Student: The target is bacterial V-type proton ATPase subunit E: MASELIDLLEREAEAERERVLSEARERAARILQETEAEAKAKLEEHRRRVAAEVEAARVRAQGLANLQVTSLLLETKDQLVAEVFRRAEEELDRLADDPARYPSVLRELLREAASGFHSRVVVECPERDVATVEAAARELGLSAEVRPSSDVRGGVRVRSEDGRFTVENTLRSRLERARQVLLSEVADVLWGD

The starting minibinder is: SDFFDELERAAREARGASLPTKIRIFARVLARALEAALDPRNSPRYTPEIFRRLRDFAREVFR

Modelled complex:
């Protein structure tokens, strides 16, 4: 009788202890699962924030690179326009050295330059062109004194005797006047719009 | 006229050419246009036509 009662109480005590331990293990497992889930959620939120920051930085860096490329292209356009006009100047210099074409061109430069004068003029030109300019002045019926000048190249400078009025008509001065009119059109042609 | 014929020949020469070659051709044609505008046989109306055609040439060549 007493031995059987003690055995029963011990078995009930063991069952209660096992139930308590089992409940404790289940609570511990839920806490670990909840903590792990919370840590994963926080990590995923950080990863999304970092990805958005990286994407925003990438977009900004691309925008800056595009602006730098555009700026460089504009500088290159200016250089190409300048090259066009530099080469055109070389072509006109070759014309000035062409004995078959230059005498008639020089006569037309003189005629245009002198057209606004009504009295005797002084005509300045390169020393090598003096004879040609004198002949052209006679052909045009001009009352002119022709003087050599080292400051004039590829054309003439016509002055009134009193020095009040001066007209320069050289191949280079004509190109420069055309440049001022055509600069934006040449740039538009080279790159459009 | 002689300039406009030269312009058409230059356009054919420039087709398919490298950019440096196109620039050289355009610079030559520009210099020829300035010479042509000096010719007294060309009226004031003809000078605007020269530069209008030069613009069309450049648009074709650099397209």
């Amino acid at each position: 009788m007493a031995s059987e009662l003690i055995d029963l109480l011990e078995r009930e005590a063991e069952a209660e202890r096992e139930r308590v331990l089992s409940e404790a293990r289940e609570r511990a497992a839920r806490i670990l699962q909840e903590t792990e889930a919370e840590a994963k959620a926080k990590l995923e939120e950080h990863r999304r924030r970092v990805a958005a920051e990286v994407e925003a930085a990438r977009v900004r860096a691309q925008g800056l690179a595009n602006l730098q490329v555009t700026s460089l292209l504009l500088e290159t356009k200016d250089q190409l326009v300048a090259e066009v006009f530099r080469r055109a100047e070389e072509e006109l210099d070759r014309l000035a050295d062409d004995p078959a074409r230059y005498p008639s061109v020089l006569r037309e430069l003189l005629r245009e330059a002198a057209s606004g004068f009504h009295s005797r003029v002084v005509v300045e030109c390169p020393e090598r062109d003096v004879a040609t300019v004198e002949a052209a002045a006679r052909e045009l019926g001009l009352s002119a004194e022709v003087r050599p000048s080292s400051d004039v190249r590829g054309g003439v400078r016509v002055r009134s005797e009193d020095g009040r009025f001066t007209v320069e008509n050289t191949l280079r001065s004509r190109l420069e006047r055309a440049r001022q009119v055509l600069l934006s059109e040449v740039a538009d042609v080279l790159w459009g719009d | 006229s002689d300039f406009f014929d030269e312009l058409e020949r230059a356009a054919r020469e420039a087709r398919g050419a490298s950019l440096p070659t196109k620039i050289r051709i355009f610079a030559r044609v520009l210099a020829r246009a300035l010479e042509a505008a000096l010719d007294p046989r060309n009226s004031p109306r003809y000078t605007p036509e020269i530069f209008r055609r030069l613009r069309d040439f450049a648009r074709e060549v650099f397209r």

Tutor: Every structure and binding outcome here is predicted rather than measured.

Student: The first round swaps binder Ala37 to Ser and Arg45 to Ala. Ala37 grazes target Arg174, while Arg45 has no steady partner. What happens?

Tutor: The pair is expected to help and becomes the working design. Ser37 hydrogen-bonds to Arg174, and binder Leu19 gains contact with target Leu80. The small hydroxyl plausibly contributes, though neither swap is isolated.

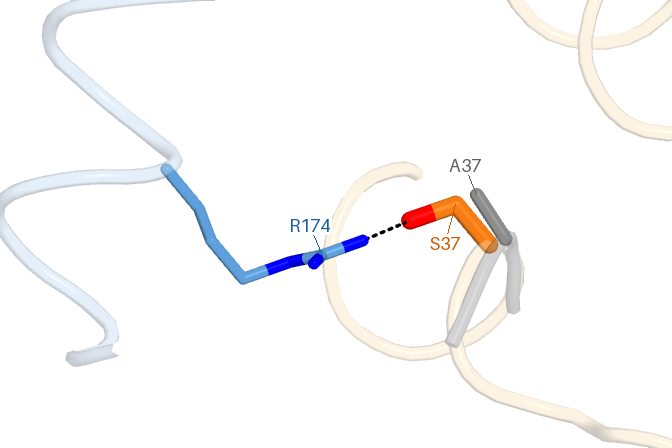
Ala37 to Ser beside target Arg174, with the old side chain gray, the new orange and target residues blue. Dashes in these pictures mark polar contacts in a single prediction; the text follows the consensus of the predictions, so the two can differ.

Student: What about Ile23 to Asn, Arg28 to Asn and Ser37 to Asp, all in helix 2? Ile23 rests against target Leu80, Glu83 and Val84, Arg28 against Glu91, and Ser37 bonds to Arg174.

Tutor: This underperforms badly in silico. Asn23 keeps only Val84, Asn28 just brushes Glu91, and binder Leu19 leaves Leu80. Asp37 forms a salt bridge with Arg174, but the lost packing probably outweighs it.

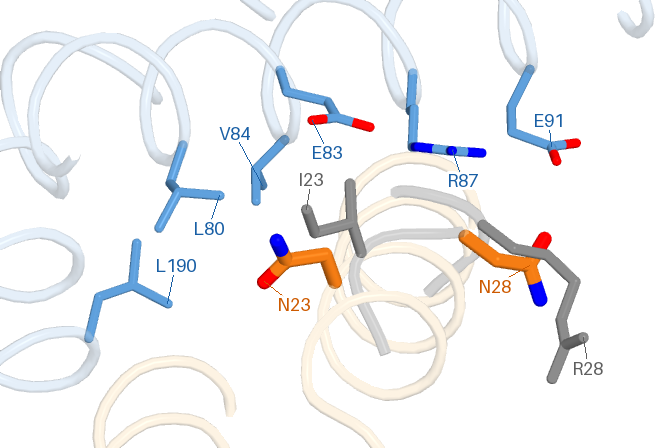
Ile23 to Asn and Arg28 to Asn, with target Leu80, Glu83, Val84 and Glu91.

Student: And Leu19 to Met with Glu35 to Gln? Leu19 touches target Leu80; Glu35 lies against target Leu95 and Val105 and salt-bridges Arg101.

Tutor: They are expected to hurt. Met19 finds no lasting contact, and neutral Gln35 retains only Leu95. Either the lost packing or the missing charge pair could be responsible.

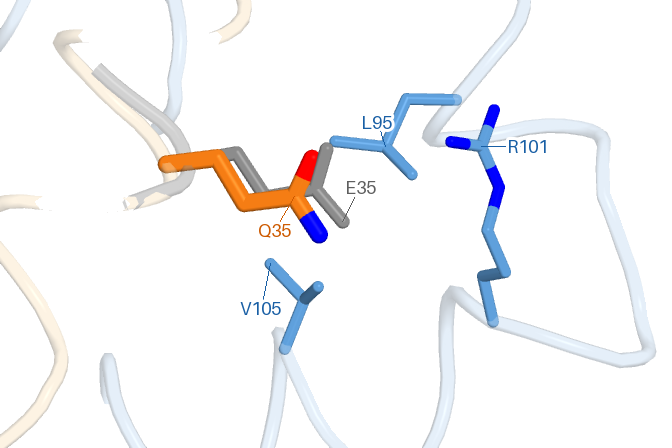
Glu35 to Gln, with target Leu95, Arg101 and Val105.

Student: How about Leu19 to Trp, Ala27 to Met and Leu38 to Trp? On the target, Leu19 meets Leu80; Ala27 meets Val84, Arg87 and Ala88; Leu38 meets Glu108, Leu109 and Arg174.

Tutor: The variant falls far behind in silico and cannot be placed reliably. Three larger side chains may overcrowd this face of the helix.

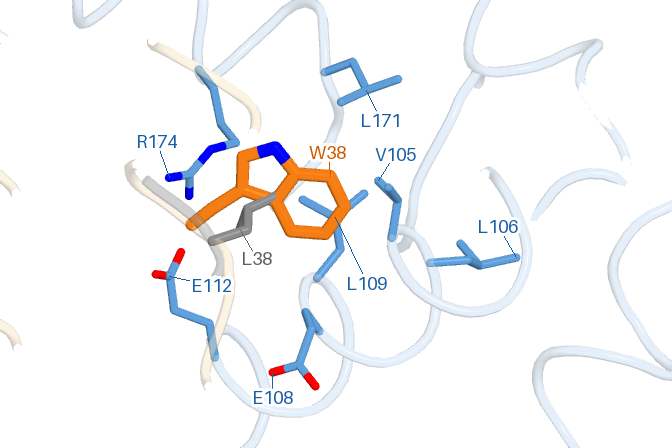
Leu38 to Trp, overlaid on the earlier pose near target Glu108, Leu109 and Arg174.

Student: Next come Arg32 to Phe and Glu35 to Arg. Arg32 sits near the like-charged target Arg101, Glu35's salt-bridge partner.

Tutor: This pair underperforms in silico. Phe32 has no steady partner. Arg35 keeps target Leu95 and Val105, but likely turns attraction to Arg101 into repulsion.

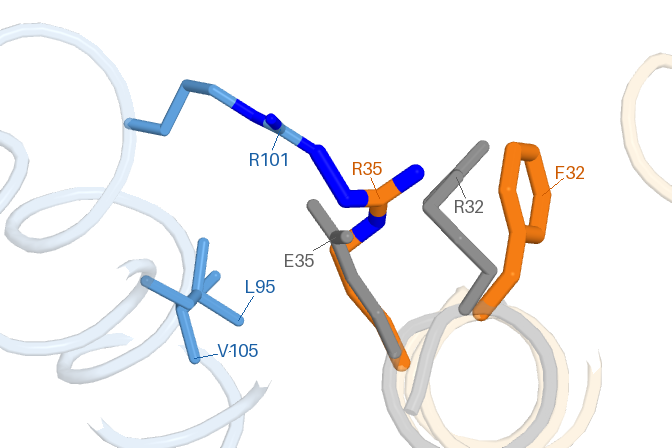
Glu35 to Arg and Arg32 to Phe, with target Leu95, Arg101 and Val105.

Student: What of Ala27 to Glu, Glu35 to Ile and Arg59 to Gly? Their current target partners include Val84, Arg101 and Val189, respectively.

Tutor: Predicted binding is about level, so the working design stays. The pose changes: Glu27 touches target Leu80 near the like-charged Glu83, Ile35 meets Ala88, Glu91 and Leu92, and Gly59 has no partner. Repositioning may compensate for the lost contacts.

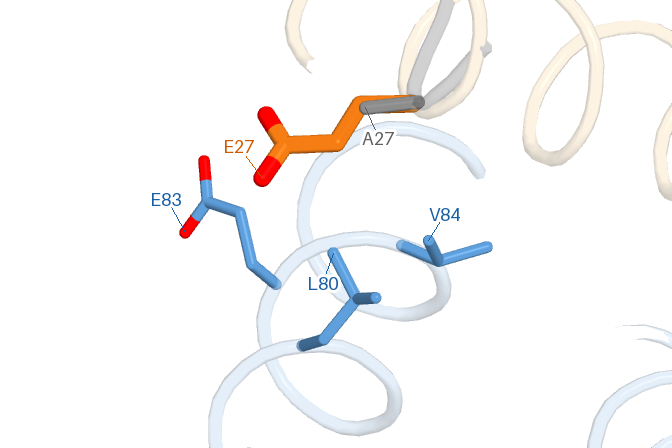
Ala27 to Glu near target Leu80, Glu83 and Val84, with the old binder overlaid on the new pose.

Student: And Leu34 to Lys, Glu35 to Arg and Phe62 to His? Leu34 touches target Leu175, Glu35 pairs with Arg101, and Phe62 has no stable contact.

Tutor: These are expected to hurt greatly, and no dependable pose emerges. Burying lysine's charge among leucines and bringing arginine toward Arg101 could both be costly.

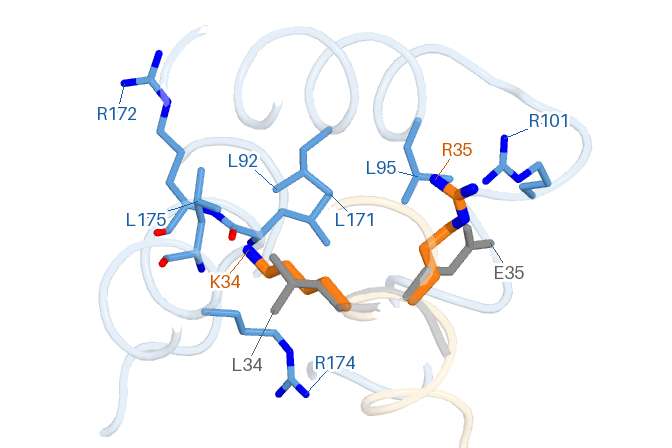
Leu34 to Lys and Glu35 to Arg, overlaid on the earlier pose near target Leu92, Arg101 and Leu175.

Student: What about Leu19 to Asn, where Leu19 touches target Leu80, with Arg32 to Lys, near target Arg101?

Tutor: In silico, it underperforms. Asn19 loses Leu80, Lys32 remains near a like charge, and binder Arg55 loses its salt bridge to target Glu185. Contacts seem to be sacrificed without relieving repulsion.

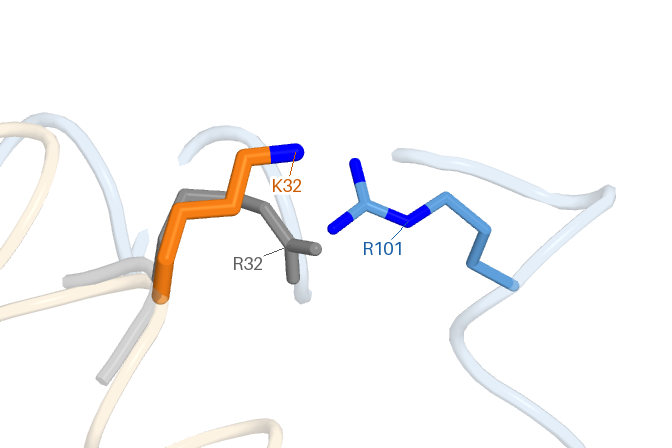
Arg32 to Lys beside target Arg101.

Student: Suppose Ala27 to Glu comes with Glu35 to Arg? Ala27 nestles against target Val84, Arg87 and Ala88, while Glu35 pairs with Arg101.

Tutor: That is expected to hurt severely, leaving the binder's placement uncertain. A larger, charged residue in a snug site may compound the charge reversal.

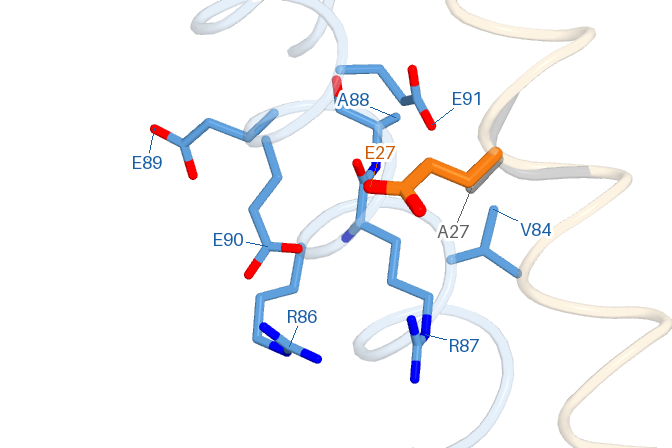
Ala27 to Glu, overlaid on the earlier pose near target Val84, Arg87 and Ala88.

Student: And Ser37 to Ala with Leu38 to Lys? Both old residues contact target Arg174, and Leu38 also reaches Glu108 and Leu109.

Tutor: It underperforms heavily in silico, with no trustworthy pose. Removing a hydrogen-bonding hydroxyl and charging a hydrophobic contact may both contribute.

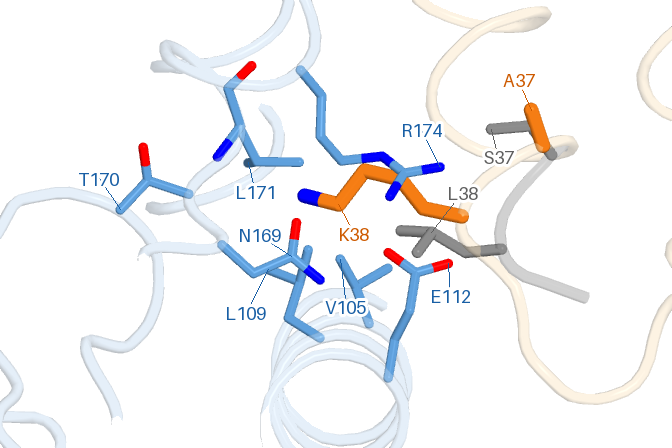
Leu38 to Lys and Ser37 to Ala, overlaid on the earlier pose near target Leu109, Glu112 and Arg174.

Student: How do Ile23 to Val and Leu34 to Ile fare? Ile23 touches target Leu80, Glu83 and Val84; Leu34 touches Leu175.

Tutor: The pair outperforms in silico and is carried forward. Val23 gives up Leu80, while Ile34 adds target Leu92 and Arg174. Isoleucine's branching may fit better, although nearby packing is lost and either swap could deserve the credit.

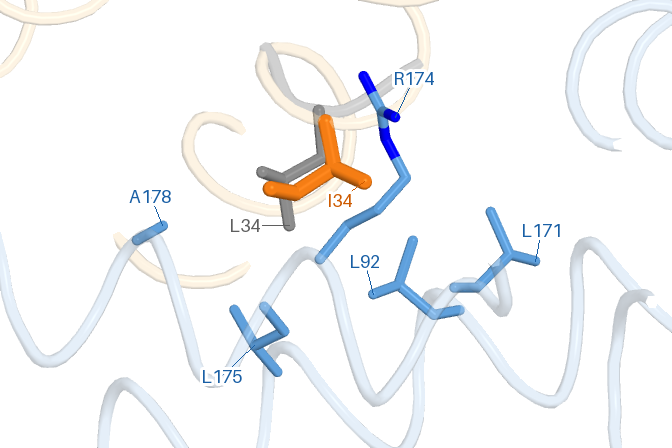
Leu34 to Ile, with target Leu92, Arg174 and Leu175.

Student: In helix 3, what about Thr47 to Val and Ala58 to Gly? Neither old residue steadily contacts the target.

Tutor: Little change is expected, and neither is kept. Contacts shift elsewhere, but both positions stay unengaged, which may explain the tolerance.

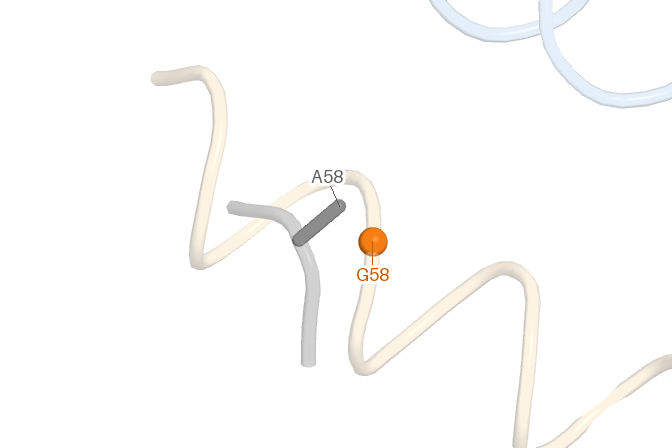
Ala58 to Gly, with no target residue close enough to draw.

Student: Next are Ala27 to Thr and Leu38 to Pro. Ala27 now touches target Val84 and Arg87; Leu38 still meets Glu108, Leu109 and Arg174.

Tutor: They are expected to hurt substantially, and the pose is unresolved. Proline may disrupt helix 2, and threonine also suits helices less than alanine does.

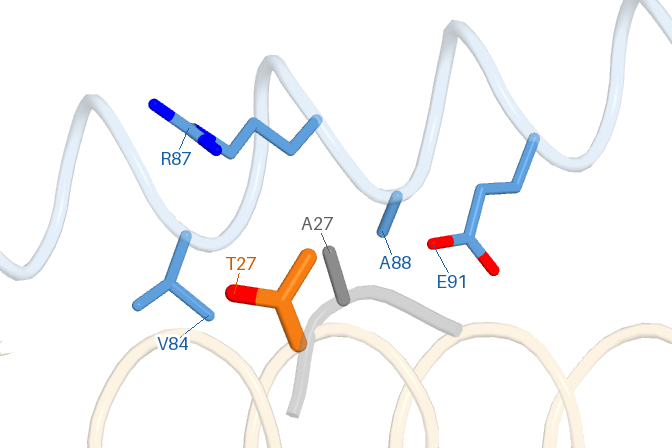
Ala27 to Thr, with target Val84, Arg87, Ala88 and Glu91.

Student: And Val23 to His with Leu38 to Trp? Val23 touches target Glu83 and Val84, and Leu38 occupies the patch around target Leu109.

Tutor: This sharply underperforms in silico, without a reliable placement. The rings may be too bulky for these sites.

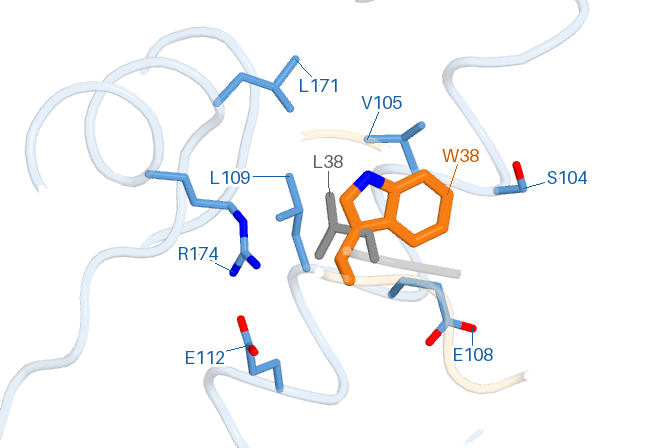
Leu38 to Trp, with target Glu108, Leu109, Glu112 and Arg174.

Student: What about Leu38 to Lys, at that same patch, with Arg55 to Ala? Arg55 salt-bridges target Glu185.

Tutor: Predicted binding suffers greatly. Lys38 keeps its packing and gains a salt bridge to target Glu112, but lies near positive Arg174, which loses its hydrogen bond with binder Ser37. Ala55 touches Glu185 without pairing charges. These costs probably exceed the gain.

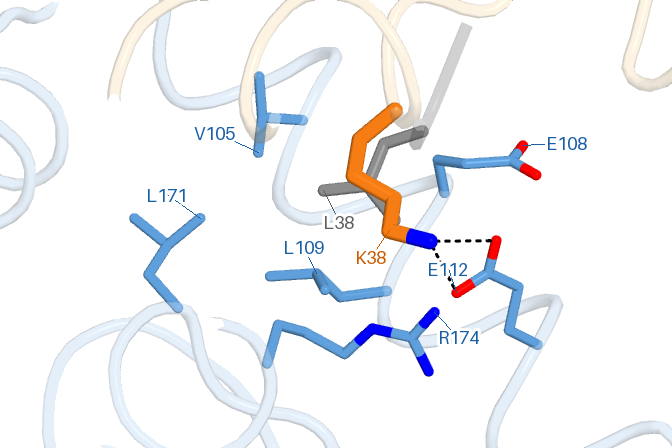
Leu38 to Lys, with target Glu108, Leu109, Glu112 and Arg174.

Student: How about Pro48 to Glu, Phe51 to Trp and Asp56 to Glu in helix 3? Only Phe51 steadily touches the target, at Ala178 and Leu182.

Tutor: Together they are expected to help, and they join the working design. Trp51 keeps only Ala178, neither glutamate engages, and binder Ala27 regains target Ala88. The contacts do not clearly explain the gain; the glutamates might stabilize the helix.

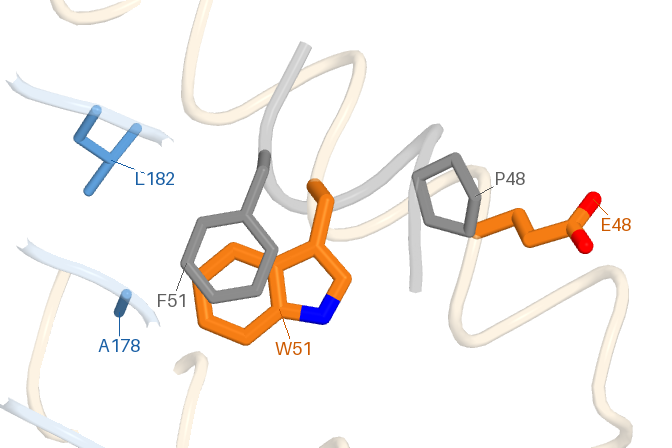
Phe51 to Trp and Pro48 to Glu, with target Ala178 and Leu182.

Student: And Val29 to Met in helix 2, with Ser43 to Pro in the loop? Neither has a steady target partner.

Tutor: It roughly ties in silico, so the working design stands. Both new residues remain unengaged, and extra packing elsewhere brings no evident benefit.

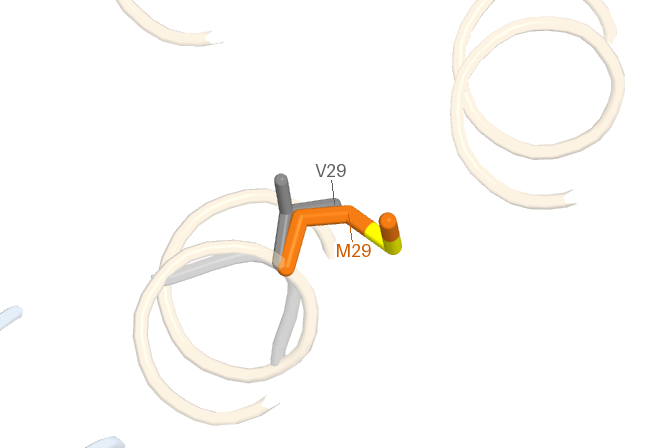
Val29 to Met, with no target residue near enough to show.

Student: Which design comes out best?

Tutor: The one carrying Ile23 to Val, Leu34 to Ile, Ala37 to Ser, Arg45 to Ala, Pro48 to Glu, Phe51 to Trp and Asp56 to Glu. It far outperforms the start in silico, with a confidently predicted interface: SDFFDELERAAREARGASLPTKVRIFARVLARAIEASLDPRNSPAYTEEIWRRLREFAREVFR

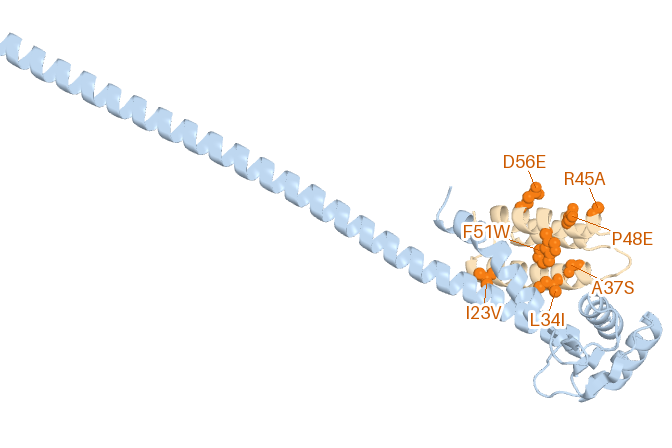
The final complex, with the target pale blue, the binder pale orange and side chains changed from the start as orange spheres.

Student: So what does this target want from a binder?

Tutor: The predictions favor a largely hydrophobic face on helix 2: Val23, Phe26 and a small Ala27 around target Val84, Leu30 and Ile34 against target Leu175, and Leu38 against target Leu109. Alongside it, they favor a negative Glu35 for target Arg101 and a Ser37 hydroxyl for target Arg174. Helix 3 adds aromatic Trp51 at target Ala178, Leu54 at target Leu182, and Arg55 and Arg59 at target Glu185.

Because swaps come in groups, individual preferences remain inferences. Still, the predictions favor avoiding polar residues at binder positions 19 and 23, positive charge at 34 and 35, and tryptophan, lysine or proline at 38.